Reshaping a minibinder for an Aliivibrio flagellar brake protein

The surface that concerns us, on a flagellar brake protein from Aliivibrio, was built mostly of strands and loops, mixing nonpolar, polar and charged side chains. All structures and outcomes here came from computation, and none from experiment.

The target sequence was: MTSVSLSTDQNVLNKMDIGSRVIIEVTCPNGQSAQANSQLIGFKKGHYVFIEYPSSPPLEFNKIYLEGADVTFRAITNTTHCDVIAFKTTIHSVIYRPMEMICLHAPSSITMKPIRTHRRIESKFSCNLSVNEQNLTGVMRDFSFGGCAIALPSKLSPDSLLNKKIALTIEIESLEPISVRGEIKNIDVKESQSKIGVMFDTDGISESELQTLHHQCVLKGWDKQ

The starting binder, 87 residues long, was: HSLMQRLAILERYVANAPNDDAAVFFVKVAIENVADEFGIDLDDPDSRADGGDPALRAAAREQLRSMRSKTDSPRARQLVDDFLRRL

Backbone model:
Amino acid sequence: MTSVSLSTDQNVLNKMDIGSRVIIEVTCPNGQSAQANSQLIGFKKGHYVFIEYPSSPPLEFNKIYLEGADVTFRAITNTTHCDVIAFKTTIHSVIYRPMEMICLHAPSSITMKPIRTHRRIESKFSCNLSVNEQNLTGVMRDFSFGGCAIALPSKLSPDSLLNKKIALTIEIESLEPISVRGEIKNIDVKESQSKIGVMFDTDGISESELQTLHHQCVLKGWDKQ
Amino acid sequence: HSLMQRLAILERYVANAPNDDAAVFFVKVAIENVADEFGIDLDDPDSRADGGDPALRAAAREQLRSMRSKTDSPRARQLVDDFLRRL
Repeated sequence: MTSVSLSTDQNVLNKMDIGSRVIIEVTCPNGQSAQANSQLIGFKKGHYVFIEYPSSPPLEFNKIYLEGADVTFRAITNTTHCDVIAFKTTIHSVIYRPMEMICLHAPSSITMKPIRTHRRIESKFSCNLSVNEQNLTGVMRDFSFGGCAIALPSKLSPDSLLNKKIALTIEIESLEPISVRGEIKNIDVKESQSKIGVMFDTDGISESELQTLHHQCVLKGWDKQ
Repeated sequence: HSLMQRLAILERYVANAPNDDAAVFFVKVAIENVADEFGIDLDDPDSRADGGDPALRAAAREQLRSMRSKTDSPRARQLVDDFLRRL
């Protein structure tokens, strides 16, 4: 699906900072597909985009197979609106010295899609919760800039937990878990499950951590498209 | 593969589930993750896996069987058995 904005203007790449997080999805010649986290090194507009070789690459990443592979590139801009830059291209080469890098062909077109910070994004992140010295497990069903909803297989007692501080650890495969602090603002108990609404503390999650959650949802196909 | 890492986390949750409802809850979450990967619409009872990486699908089947073995919950086991027919 084409984004809100499609551009052939290579100056859109300027919206990314050196070192910004990039997610690539590679289709290897043997038909295997794999995604990896990387960082932007730089670009020469109209010619190449350079990224670091992933430090924890999936097993499917065989350096011999990468040259010529199809790649979907996604990154979040350095603007306050956290737009997504995306494009498809192919890997030109893998560079080994002075450091390991992947050289991509410059894209022919670049998609830029705004992320609206007030909308709730559906998710399936596993998470651990700590409240009143209890440790619980659940699934984050959605999140926004200011909060999230977590489903748990436990009947919670609203009287004892409403407005309590909560610590969350969001488990994201291949990445360091994200620690979040917040406050429980609503509890809905049905049968043997509970759904809690959490409002994030002001410094309870960073903008870059929220961007990571958004990016992971897009990659996993969890967002509504 | 990220699916397999997510399933490993969920298997740990199923193994440590304190009761039948918790086991069912986390098994349902695991099924959702696999269904998303292989394009299975859980709301359509005729929807089945169509295509995808055969090696990944085989690995997911084995992980779901392992998860099934980590619980005594008949309901959770039945959910896995029913879903495996569609995968």

Each mutant was made from the best design so far, the incumbent, and compared with it. Substituted positions always belong to the binder.

We began with D to Q at position 46, in a loop, and P to A at position 74, in helix 4. The starting design had no reliable placement on the target, so neither residue had known partners. Predicted affinity stood about level with the incumbent's. The placement remained uncertain, and neither substitution was kept.

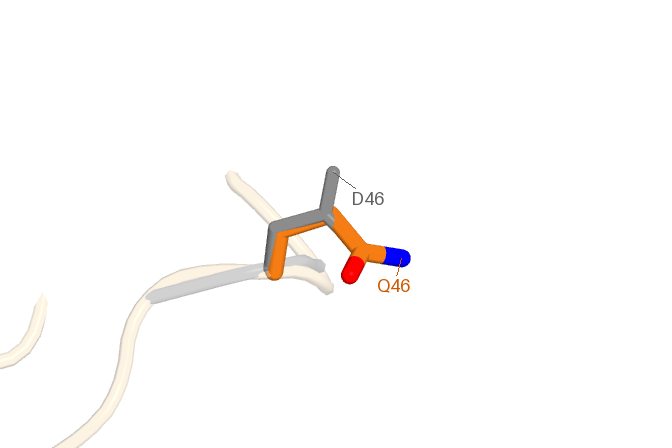
D to Q at position 46, with the old side chain gray and the new orange; target residues, blue in close-ups, were too distant to draw. Dashes in these pictures mark polar contacts in a single prediction; the description keeps to bonds found in a majority of the models.

Next came F to L at position 25, in helix 2, again without known partners. Predicted affinity declined. With neither design reliably placed, contacts could not say why.

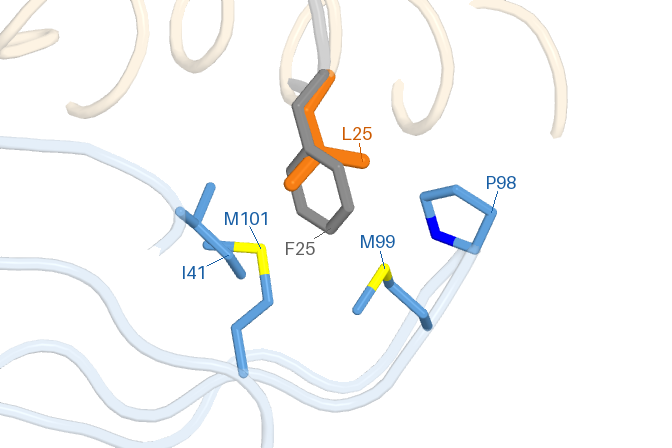
F to L at position 25, the old binder overlaid on the new pose, with target I41, P98, M99 and M101.

Then came N to H at position 33, another helix 2 residue with undefined contacts. The modeled complex suggested tighter binding, and this mutant became the incumbent. The binder now had a credible position, with H33 against target K124 and W222. Its ring probably offered them a broader packing surface than the amide had.

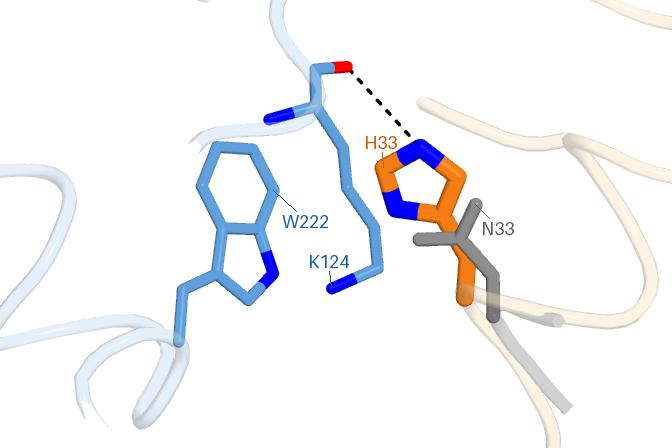
N to H at position 33, with target K124 and W222.

The following mutant combined F to L at position 25 with K to Y at position 70, in helix 3. F25 nestled among target V139, A151, L152, P153 and Q193, while K70 had no lasting partner. The pair was predicted to reduce affinity greatly, and the docking became uncertain. Leucine may have covered that largely nonpolar patch poorly, though the tyrosine could have contributed.

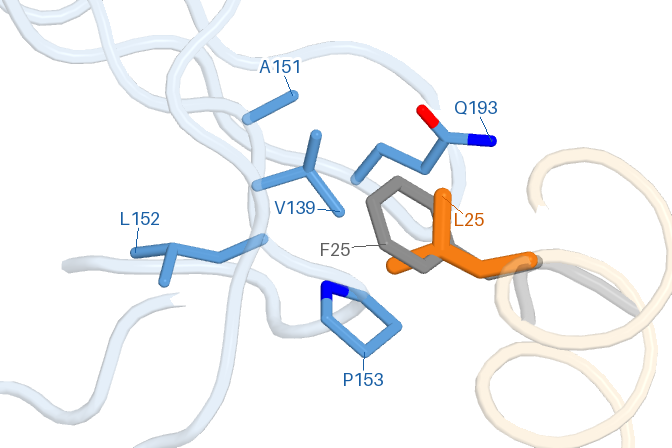
F to L at position 25, overlaid on the earlier pose, with target V139, A151, L152, P153 and Q193.

A to F at position 22 replaced a helix 2 methyl group resting on target P153. Predicted affinity fell far below the incumbent's, and no dependable pose remained. There was probably too little room for a ring.

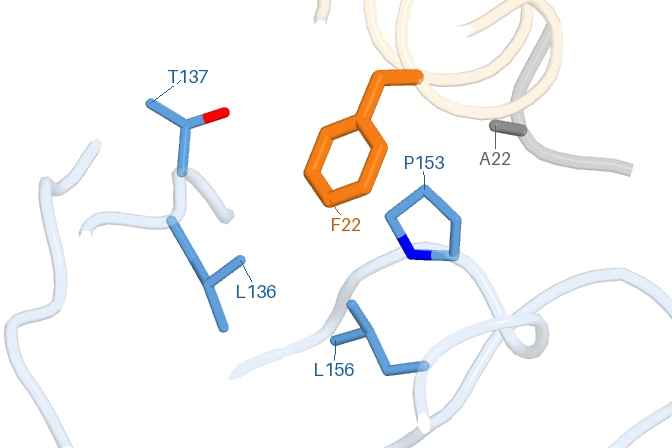
A to F at position 22, with target L136, T137, P153 and L156.

F to N at position 25 exchanged the ring lying on target V139 and its neighbors for an amide. Computed affinity declined sharply, and the binder lost its clear placement. A small polar group presumably could not replace the buried nonpolar surface.

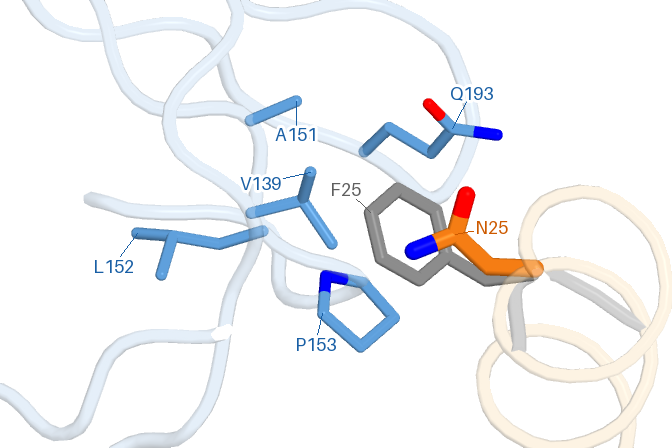
F to N at position 25, overlaid on the earlier pose, with target V139, A151, L152, P153 and Q193.

H to L at position 33 changed the residue touching target K124 and W222. The model suggested much looser binding, with no trustworthy contacts. Since histidine outdid both asparagine and leucine, the site seemed to prefer a flat, polar ring.

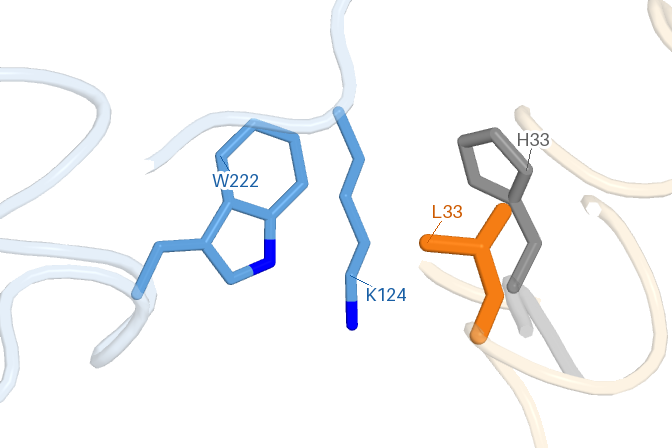
H to L at position 33, with target K124 and W222.

In helix 1, L to D at position 10 replaced a side chain that only grazed target S126. This was predicted to be a strongly affinity-reducing change, and the pose became unreliable. So light a contact hardly explained the loss; perhaps partly burying a charge was costly.

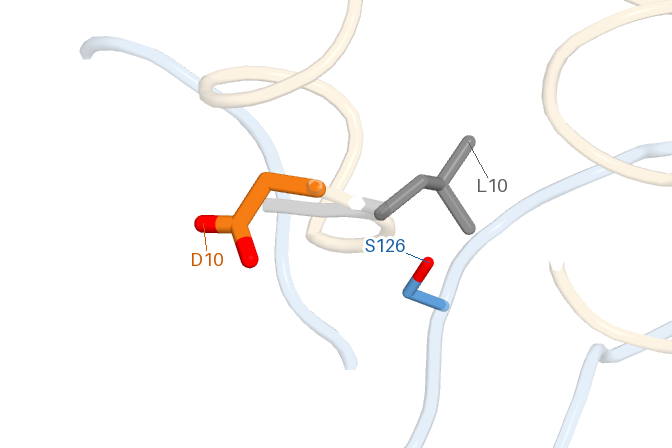
L to D at position 10, overlaid on the earlier pose, with target S126.

L to N at position 10 replaced the same leucine beside target S126. Expected affinity stood about level with that of the incumbent, which stayed. Asparagine brushed S126 just as lightly. Its similarity in size to aspartate suggested that charge had caused the earlier loss.

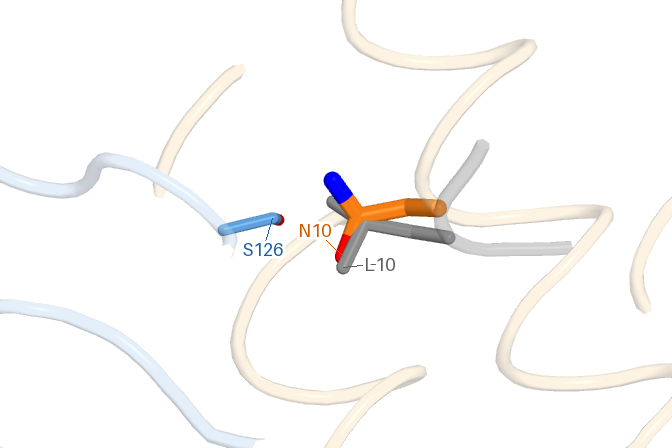
L to N at position 10, with target S126.

Y to S at position 13, in helix 1, came with F to Y at position 25. Y13 lay against target S126 and T137, and F25 on its nonpolar patch. Predicted affinity declined steeply, leaving no settled pose. The added hydroxyl at 25 may have been hard to bury, but the two effects could not be separated.

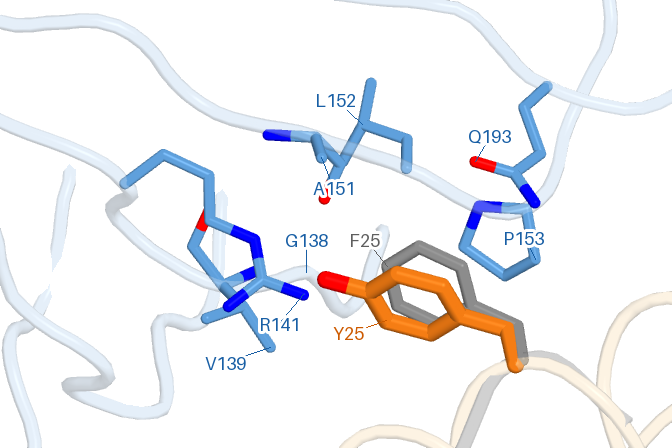
F to Y at position 25, overlaid on the earlier pose, with target residues including V139, R141, A151 and P153.

F to S at position 25 again removed the ring spanning target V139, P153 and their neighbors. Modeling suggested far looser binding and gave no clear docking. Serine was probably both too short and too polar for this patch.

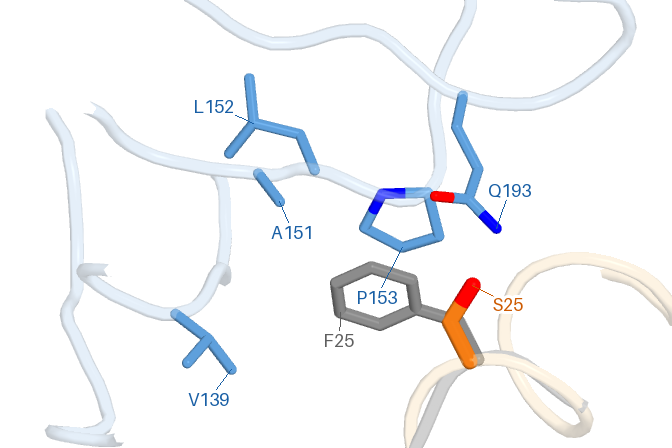
F to S at position 25, overlaid on the earlier pose, with target V139, A151, L152, P153 and Q193.

Another mutant paired F to V at position 26, in helix 2, with A to I at position 60, in helix 3. F26 leaned on target T137 and P153; A60 made no consistent contact. Together they were predicted to cut affinity severely, and the placement became doubtful. Lost ring packing was a plausible cause, although isoleucine might also have disturbed the binder's fold.

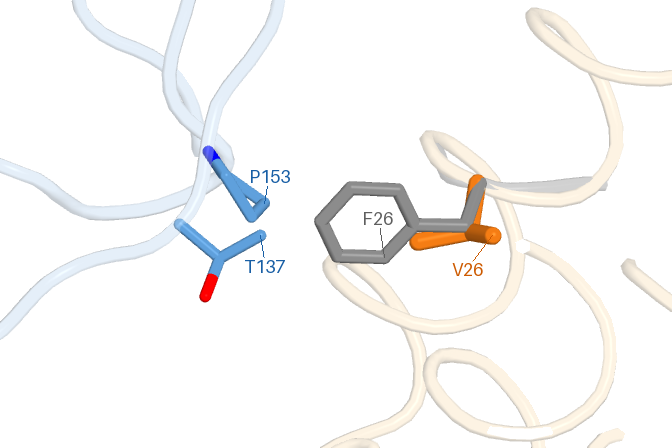
F to V at position 26, overlaid on the earlier pose, with target T137 and P153.

Y to N at position 13 shortened the residue lying on target S126 and T137. Predicted affinity rose above the incumbent's, and the substitution was carried forward. N13 only skimmed those residues, but binder I9 now met target E171. Removing bulk may have let helix 1 settle more favorably.

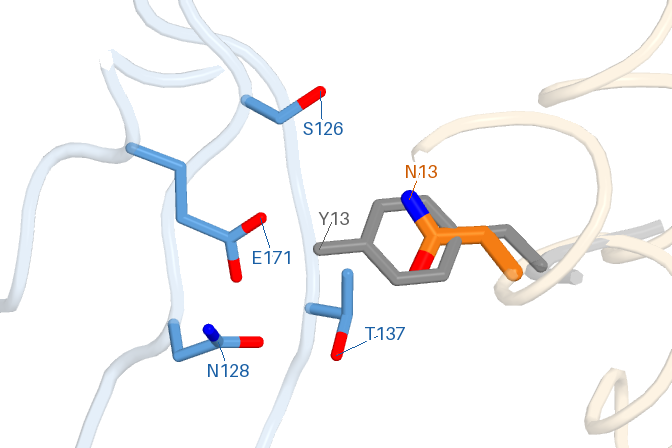
Y to N at position 13, with target S126, N128, T137 and E171.

F to M at position 25 put a flexible nonpolar chain where the ring touched target V139, A151, L152, P153 and Q193. Computed affinity declined. Methionine kept A151, L152 and P153 but lost V139 and Q193, and a new hydrogen bond from binder D21 to target S192 apparently did not compensate. The ring's breadth seemed to matter along with its oiliness.

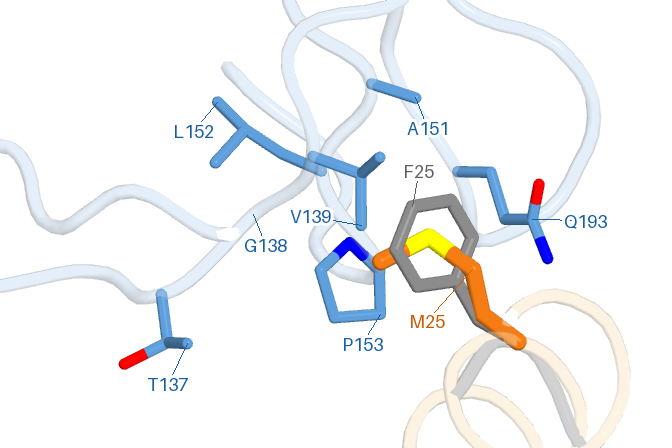
F to M at position 25, the old binder overlaid on the new pose, with target residues including V139, A151, L152, P153 and Q193.

L to Y at position 10 came with V to I at position 80, in helix 4. L10 just reached target S126, and V80 had no stable target contact. The modeled complex suggested much tighter binding, and both substitutions were kept. Y10 hydrogen-bonded to the backbone of target K124 and S126 and rested against S126 and V139, while binder N13 gained a hydrogen bond to S126. I80 still had no steady partner, so tyrosine's reach and hydroxyl offered the likelier explanation, though no mutant isolated it.

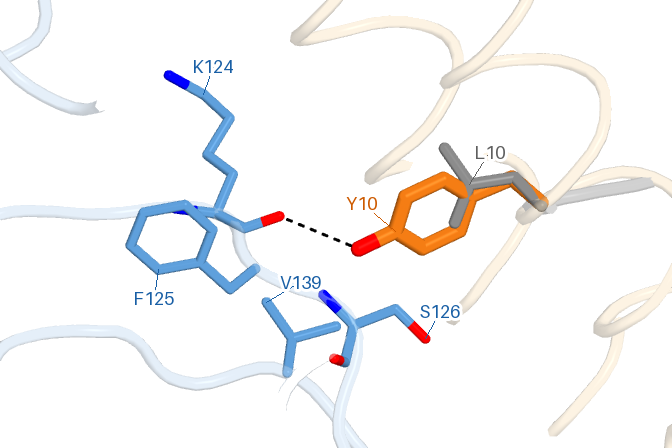
L to Y at position 10, the old binder overlaid on the new pose, with target K124, F125, S126 and V139.

S to N at position 2, in helix 1, replaced a hydroxyl hydrogen-bonded to target E173. The change was predicted to reduce affinity. Asparagine still touched E173 but lost the bond, perhaps because its longer side chain misplaced the donor.

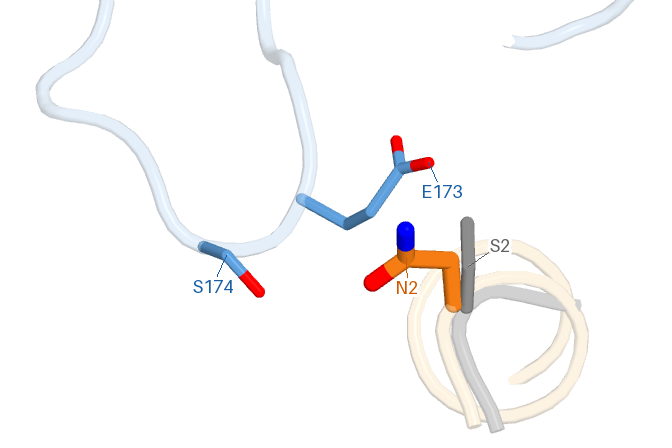
S to N at position 2, with target E173 and S174.

The best design overall therefore carried Y10, N13, H33 and I80. It had a confidently modeled interface and was predicted to bind far better than the start.

Its sequence was: HSLMQRLAIYERNVANAPNDDAAVFFVKVAIEHVADEFGIDLDDPDSRADGGDPALRAAAREQLRSMRSKTDSPRARQLIDDFLRRL

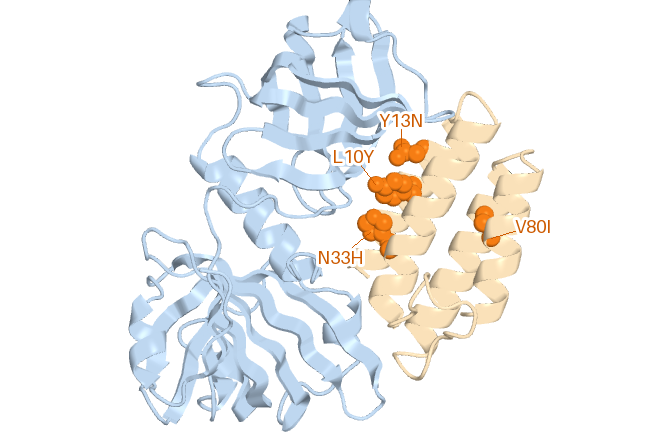
The final complex, with the target pale blue, the binder pale orange and side chains that differ from the start as orange spheres.

So what did this target want? On helix 2, the predictions favored phenylalanine at 25 for the patch around target V139 and P153, a small residue at 22, histidine at 33 against target K124 and W222, and probably a ring at 26. On helix 1, they favored serine at 2, asparagine over tyrosine at 13, and tyrosine at 10, tested only alongside I80. Salt bridges, never varied, joined binder R6, R12, E32 and D36 to target E173, E171, R141 and K124, respectively. The predictions argued against bulk at 22, smaller or more polar residues at 25, leucine at 33, and a negative charge at 10.